The binder covers a patch on a bacterial DUF302 domain-containing protein where a helix runs through a short loop into a strand, with other helical segments alongside. This surface mixes nonpolar side chains with acidic and basic ones.

Target sequence: MKAELPLTFGEALERVKRALLEQGFGTLTEVDVRAVLKEKLGMEFRRYAILGACNPRLSSRALAADLEAGLVLPCNVVVYEEGEKTVLLIADPETMMAPLGKPELDAVAREAKARLERVVAGLGS

The binder is an antibody Fv, with this starting sequence: VH: QVQLVQSGAEVKKPGASVKVSCKASGYTFADALTHWVRQAPGQGLEWMGYIYPKEGWIKYNEKFRGKATMTSDTSASTAYMELSSLRSDDTAVYYCARQLVGELVMDYWGQGTTVTVSS VL: DIVMTQSPSTLSASVGDRVTITCKASQDIDKGVAWYQQKPGKAPKLLISDADTLESGVPSRFSGSGSGTEFTLTISSLQPDDFATYFCQQYFTGSRTFGQGTKLEIK

Computed backbone of the complex, before any changes:
């Protein structure tokens, strides 16, 4: 899932986190990729954040069905600067969970995807 | 046991303000959203906004921006909603309601606070 | 804002009847609908989430269906305790919008 936001990076990052929360996803982790690359490699990079978004009820159902679901949890949400716009990427839960091959995960992934599609719709206005 | 207990009924004159409280128990107040919903006499339900204390986030229904001010006191597990410049059409029952992170619905509601604005 | 339109506004029925209340959204909202029951002088009570998921403790005579723009609440066999006002509510976006309500009255 992808969207372009007519917002600065900082504004977009906050709005993405709020939209995630309004759909039941808390932000458990945040990686500031620009800061990491500058610190570790001395590299200049665009503003780029990787968020670990977690819905506790969906995550607990996924792990109850298959402990290996932790390989694709939490859901990755990416926000990065592109010119005067900010790009949002959200991992598709159905695509991420399909290789695990558990039917019980299909229902969890479908619900997670439906909620994340609402995040994108709320931001696209 | 989850419970939301609201402050008592208020009678106010036009132009005054009122602050309604909503005390939460049975869950971690800061980790949930608290919504405010109003119901004018004989009318339907109208969403006013929410507060999320953990991040300090507040969202207003734009109809109520400038009329309503939502705050919270995490140490008291209490949400507040203040209405300013009261008019007779602000007469309503005001409810608080909980939404857990991970849910999308308002699962527990306060008992309601009646605010009456009359000259 | 997403407008939710309920019908009918008032419904008269007898104990044992099957009733259906309809809610229409002004845009496609997938399954982003809840249903609430409200009795006079009481706070609303959540019945159904995600259009068709029955909340814990809610009698099985209640059911929901629909997706997209049209949603229904059905009570399969009315009981005396079911005479109340019913509201649909969308949560497809961060804003919340209620239908205007359906008052279910004893005939």
């Amino acid at each position: 899932m992808k969207a372009e936001l007519p917002l600065t990076f900082g504004e977009a990052l906050e709005r993405v986190k709020r939209a995630l929360l309004e759909q039941g996803f808390g932000t458990l982790t945040e990686v500031d990729v620009r800061a990491v690359l500058k610190e570790k490699l001395g590299m200049e990079f665009r503003r780029y954040a990787i968020l670990g978004a977690c819905n506790p009820r969906l995550s607990s159902r996924a792990l109850a069905a298959d402990l290996e679901a932790g390989l694709v949890l939490p859901c990755n949400v990416v926000v990065y600067e592109e010119g005067e716009k900010t790009v949002l990427l959200i991992a598709d839960p159905e695509t991420m969970m399909a290789p695990l091959g558990k039917p019980e995960l299909d229902a969890v992934a479908r619900e997670a995807k439906a909620r994340l599609e609402r995040v994108v719709a709320g931001l696209g206005s | 046991q989850v419970q939301l207990v609201q402050s008592g009924a208020e009678v106010k004159k036009p132009g005054a303000s009122v602050k309604v409280s909503c005390k939460a128990s049975g869950y971690t107040f800061a980790d949930a959203l608290t919504h405010w919903v109003r119901q004018a006499p004989g009318q339907g339900l109208e969403w006013m906004g929410y507060i999320y204390p953990k991040e300090g986030w507040i969202k207003y229904n734009e109809k109520f921006r400038g009329k309503a001010t939502m705050t919270s006191d995490t140490s008291a597990s209490t949400a507040y909603m203040e209405l300013s410049s009261l008019r007779s059409d602000d007469t309503a029952v005001y409810y608080c309601a909980r939404q857990l992170v991970g849910e999308l619905v308002m699962d527990y509601w306060g008992q309601g606070t009646t605010v009456t604005v009359s000259s | 804002d997403i407008v939710m339109t309920q019908s009918p506004s008032t419904l008269s029925a007898s104990v044992g009847d099957r009733v259906t209340i309809t809610c229409k959204a002004s845009q496609d909202i997938d399954k982003g609908v809840a249903w609430y029951q409200q009795k006079p002088g009481k706070a609303p009570k959540l019945l159904i989430s995600d259009a068709d998921t029955l909340e814990s403790g809610v009698p099985s005579r209640f059911s929901g269906s629909g997706s997209g723009t049209e949603f229904t609440l059905t009570i399969s066999s009315l009981q005396p305790d079911d005479f109340a006002t019913y509201f649909c509510q969308q949560y497809f976006t961060g804003s919340r919008t209620f239908g205007q309500g359906t008052k279910l009255e004893i005939k």

All structures and binding effects described here are predicted by computation, and none has been measured. The prefixes H: and L: mark the binder's heavy and light chains, target residues have no prefix, and numbering is sequential along each chain.

In the starting complex, H:L33, H:Y52, H:W57 and H:V101 gather around L21, while H:Y50 and H:K59 engage the neighboring E22. H:E103 pairs with R57, and L:F92 rests against R118. Each variant is made from, and compared with, the working design, meaning the best one so far.

Carrying L:G94Y, the binder is predicted to attach to the target less firmly. The CDR-L3 glycine only grazes E22, and the tyrosine variant cannot be placed reliably on the target. There may be too little room for a large side chain here.

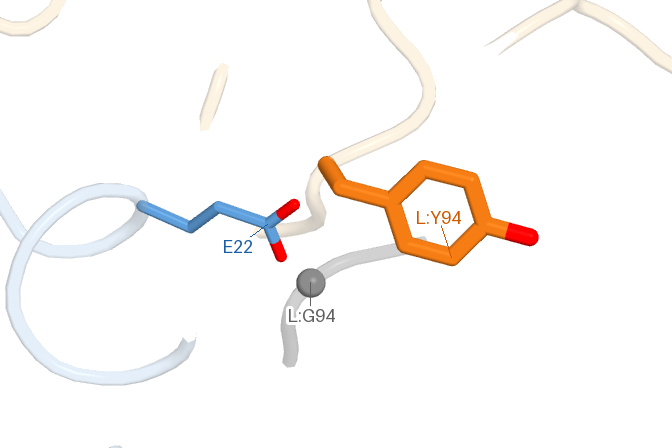
L:G94Y is shown near E22, with the old side chain in gray, the new one in orange and target residues in blue. Here and below, any dashes link polar atoms that lie close in one sampled model; the text counts only contacts that most of the models share.

H:L33Y is modeled as a probable impairment. The CDR-H1 leucine lies against L21, a nonpolar match between similar side chains. Tyrosine yields no dependable binding geometry, perhaps because its longer, rigid ring fits poorly among the other residues around L21.

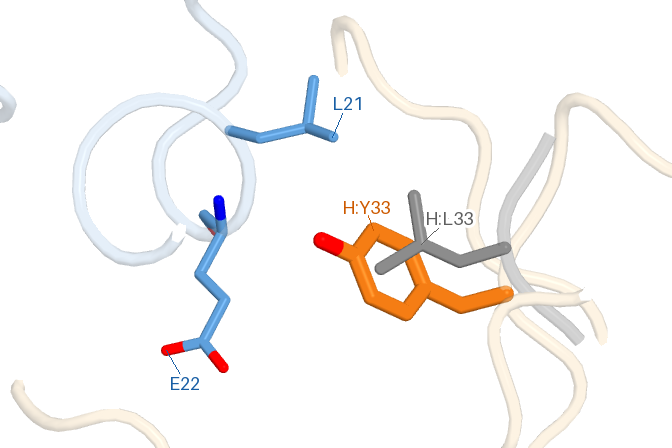
H:L33Y is shown with L21 and E22.

Per the model, H:Y52L probably impairs recognition of the target. This CDR-H2 tyrosine also covers L21, and with leucine the arrangement of the complex becomes uncertain. Nonpolar character alone seems insufficient, so the breadth of the ring may matter.

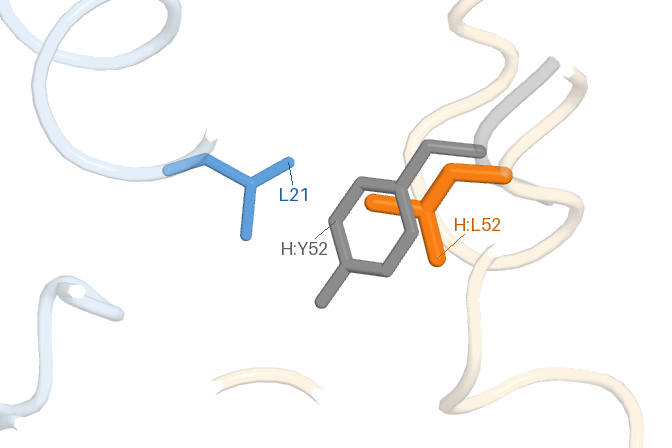
H:Y52L is shown beside L21.

What is modeled next is L:Y91I, and it appears to enhance binding. The CDR-L3 tyrosine makes only glancing contact with Q23 and R118, and isoleucine merely brushes R118. The gains lie elsewhere, as L:D30 forms a salt bridge with R118 and L:D50 with R115. The smaller side chain may let the light chain settle against these helical arginines. L:Y91I enters the working design.

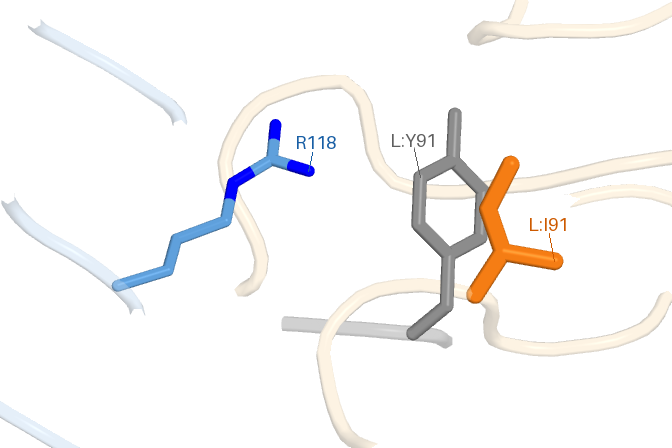
L:Y91I is shown with R118.

With L:G32Q, the binder is expected to attach about as firmly as before. Glutamine at this CDR-L1 position skims R118, just as glycine does. H:Y50 loses its packing against E22 and the L:D50 bridge to R115 disappears, at little apparent net cost. The position seems to have room for a side chain, but the mutation is not kept.

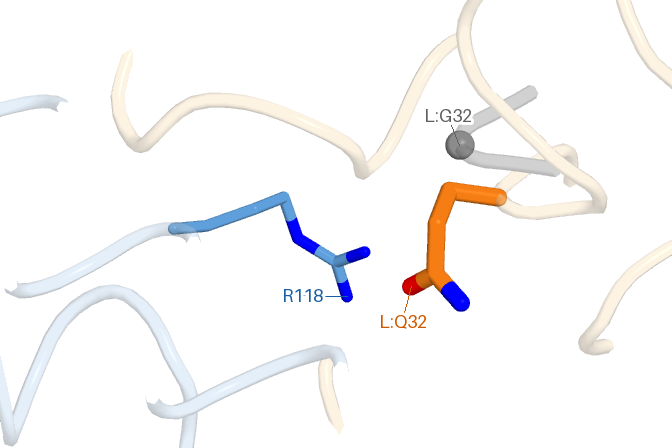
L:G32Q is shown next to R118.

For L:D30Y, the prediction is a probable impairment. The CDR-L1 aspartate gives up its salt bridge with R118, and tyrosine lies against E111 and A114 instead. H:W57 gains contacts with E14, but H:G102 loses a backbone hydrogen bond to G24, L:F92 loses its own to Q23, and H:L104 no longer packs against Q23. This suggests a shifted binder whose new contacts do not repay the loss of the old ones.

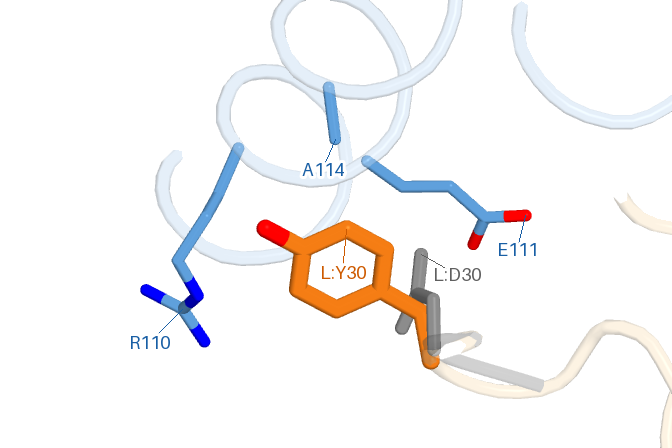
L:D30Y is shown with R110, E111 and A114, with the old binder laid onto the new pose.

The model indicates that H:K59Y probably impairs recognition severely. The CDR-H2 lysine forms a salt bridge with E22, which a neutral ring cannot reproduce. No trustworthy structure emerges for the variant, but the missing positive charge is a plausible cause.

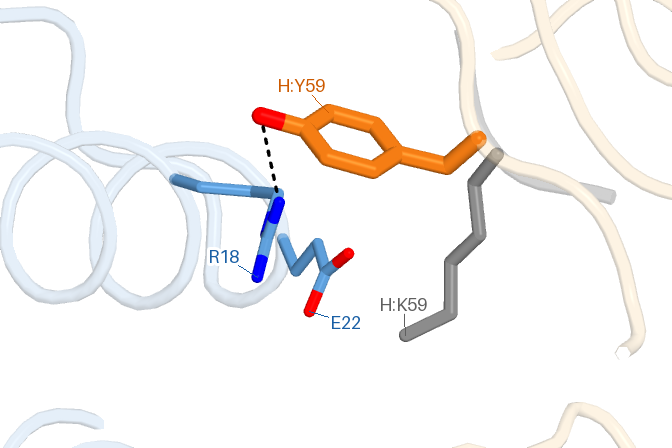
H:K59Y is shown with R18 and E22.

Modeling L:G32D suggests that it enhances binding. Where glycine scarcely reaches R118, aspartate forms salt bridges with R115 and R118. The L:D50 bridge to R115 is lost, as is the packing of H:L104 against Q23 and R115. Since neutral glutamine brings no benefit here, the gain most likely comes from placing a negative charge by the arginines. L:G32D joins L:Y91I in the working design.

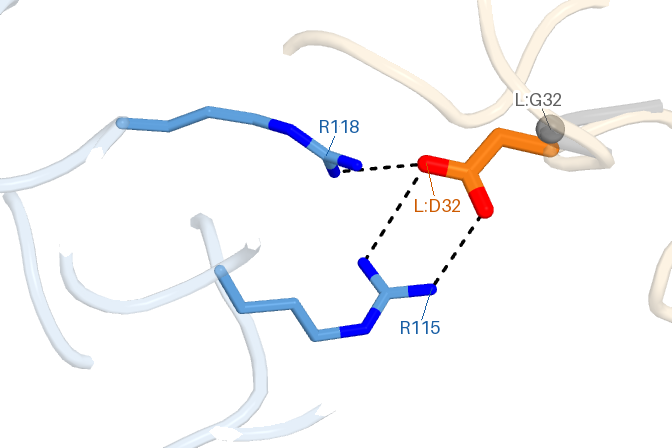
L:G32D is shown with R115 and R118, with the old binder superimposed on the new pose.

Carrying H:K59Q, the binder is predicted to attach far less firmly. The salt bridge with E22 gives way to faint contact with R18 and E22. Glutamine is flexible and polar but uncharged, so this result and the tyrosine one together point to the charge of lysine as the important feature.

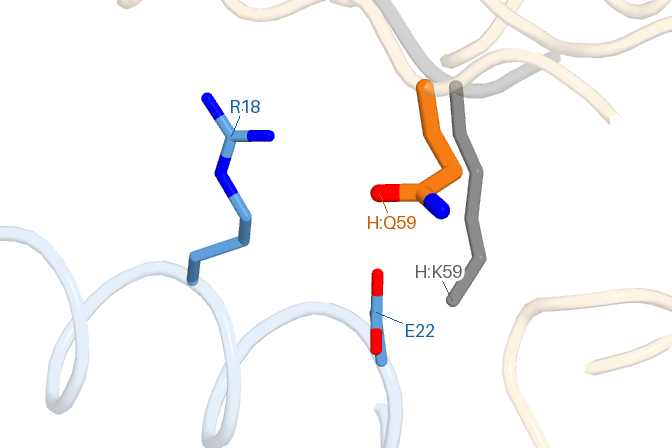
H:K59Q is shown near R18 and E22.

H:G102E is computed to be a probable impairment, and a large one. This CDR-H3 glycine sits lightly against G24, N55, P56 and R57, whereas glutamate presses on P56. An acid might seem suited to the vicinity of R57, but no salt bridge appears. The loop may need the small size or backbone freedom of glycine.

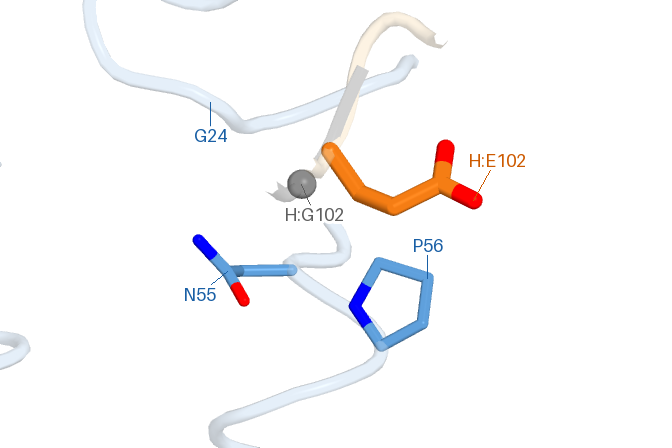
H:G102E is shown with G24, N55 and P56.

Per the model, L:G94K probably weakens recognition greatly. The glycine lies at the edge of E22, so lysine could in principle supply a complementary charge, yet the variant has no well-defined placement. As both tyrosine and lysine are disfavored, limited space or a glycine-dependent loop shape is the likelier explanation.

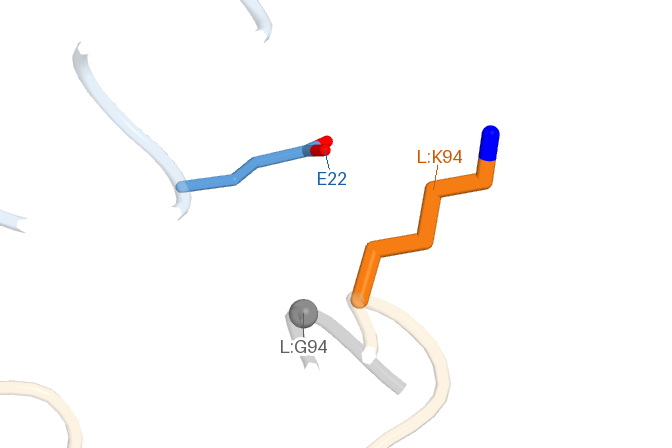
L:G94K is shown beside E22.

The mutation modeled in this case is H:V101T, and it appears to impair binding. Both valine and threonine at this CDR-H3 position pack against L21, and the variant even gains a hydrogen bond from L:S49 to R57. Threonine keeps the shape of valine but swaps a methyl for a hydroxyl, which is probably costly to shield from water against a leucine.

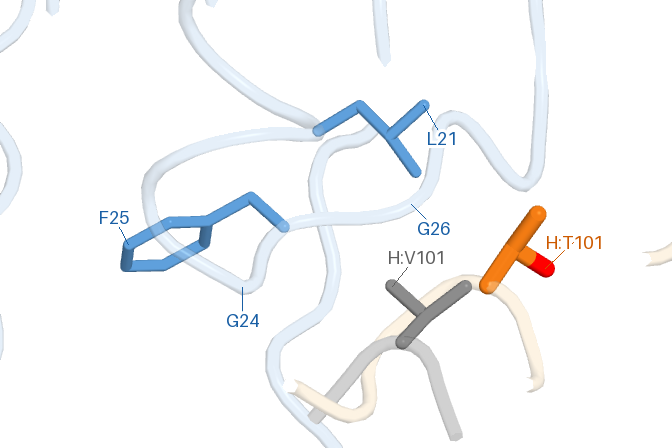
H:V101T is shown with L21, G24, F25 and G26.

With H:L104T, the binder is expected to hold the target much less firmly. In the working design this CDR-H3 leucine makes only light contact with E22, Q23, G24 and R115, and the threonine variant gives no reliable complex. The contacts do not explain so large an effect, though leucine may fill space or support the loop.

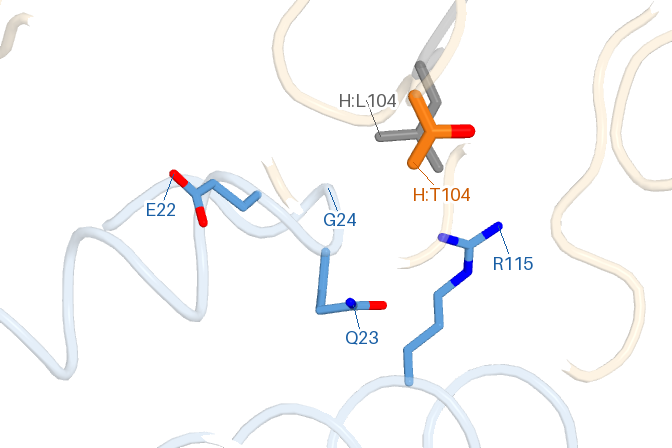
H:L104T is shown with E22, Q23, G24 and R115.

The prediction for H:Y52A is a probable, substantial impairment. Tyrosine packs against L21, while alanine hardly reaches it. Together with the leucine variant, this suggests that a broad aromatic side chain is needed to cover that part of the helix.

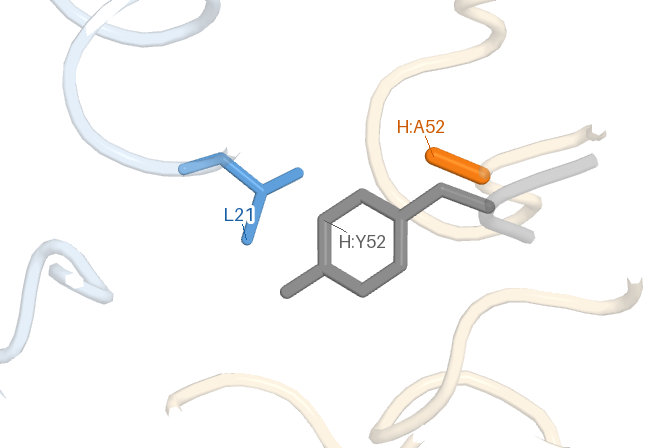
H:Y52A is shown next to L21.

According to the model, L:D50K probably leaves recognition intact. The CDR-L2 aspartate has no persistent target contact in the working design. Lysine forms a salt bridge with E111 but also approaches the like charges of R61 and R115, so attraction and repulsion may roughly cancel. The aspartate stays.

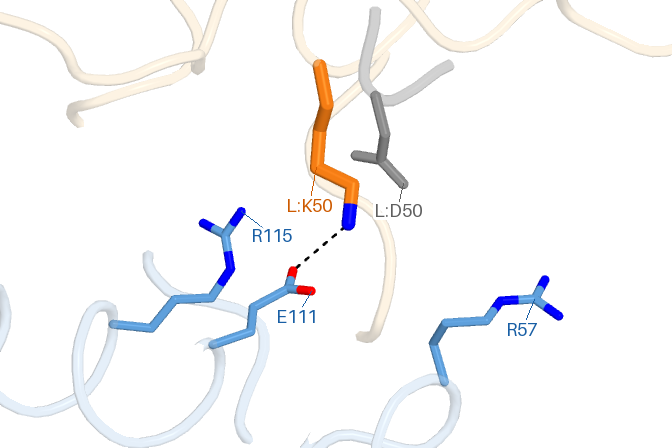
L:D50K is shown with R57, E111 and R115.

When H:W57F is modeled, it appears to enhance binding. Phenylalanine at this CDR-H2 position lies against K17, R18 and L21, as tryptophan does, so the contacts do not account for the gain. The smaller ring may simply fit the helix surface more closely. The mutation is carried forward.

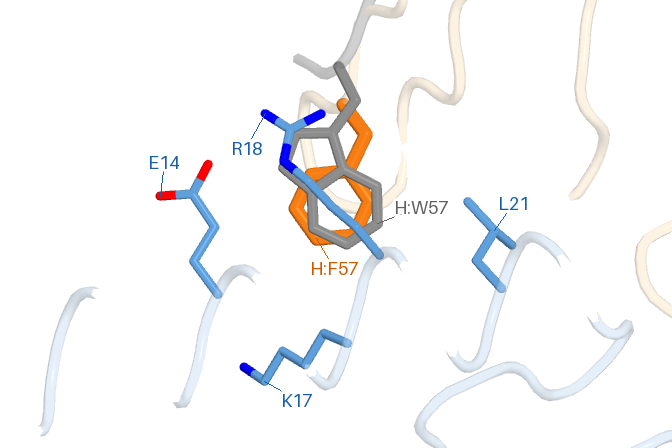
H:W57F is shown with E14, K17, R18 and L21.

The best design overall is H:W57F/L:G32D/L:Y91I. It is predicted to bind far better than the starting design, and its interface is modeled with confidence.

Final sequence: VH: QVQLVQSGAEVKKPGASVKVSCKASGYTFADALTHWVRQAPGQGLEWMGYIYPKEGFIKYNEKFRGKATMTSDTSASTAYMELSSLRSDDTAVYYCARQLVGELVMDYWGQGTTVTVSS VL: DIVMTQSPSTLSASVGDRVTITCKASQDIDKDVAWYQQKPGKAPKLLISDADTLESGVPSRFSGSGSGTEFTLTISSLQPDDFATYFCQQIFTGSRTFGQGTKLEIK

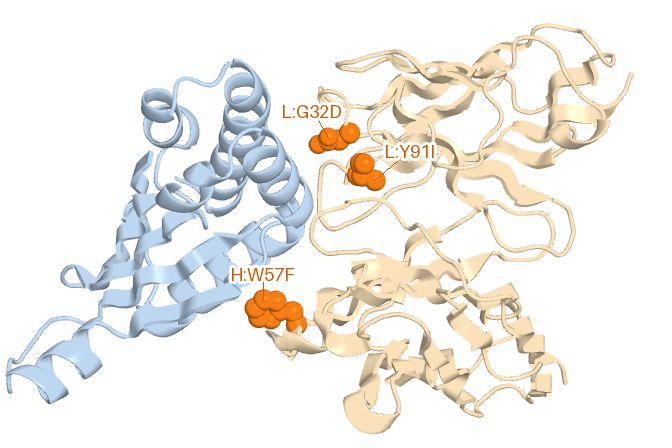
The whole final complex is shown with the target in pale blue, the binder in pale orange and the side chains that differ from the start as orange spheres.

The predictions favor a binder that surrounds L21 with nonpolar side chains and matches the nearby charges. Around L21, they prefer leucine at H:33, valine at H:101, tyrosine at H:52, and phenylalanine over tryptophan at H:57. E22 calls for a positive partner in H:K59, with H:Y50 supplying a hydrogen bond. R115 and R118 are best met by aspartates at L:30 and L:32, with isoleucine in place of tyrosine at L:91. Once L:D32 is present, L:50 tolerates either charge.

The predictions disfavor removing the charge at H:59 or L:30, shrinking H:Y52, putting a bulky ring at H:33, and replacing H:V101 or H:L104 with polar threonine. They also favor keeping the glycines at H:102 and L:94, even where a nearby target charge seems to invite a partner.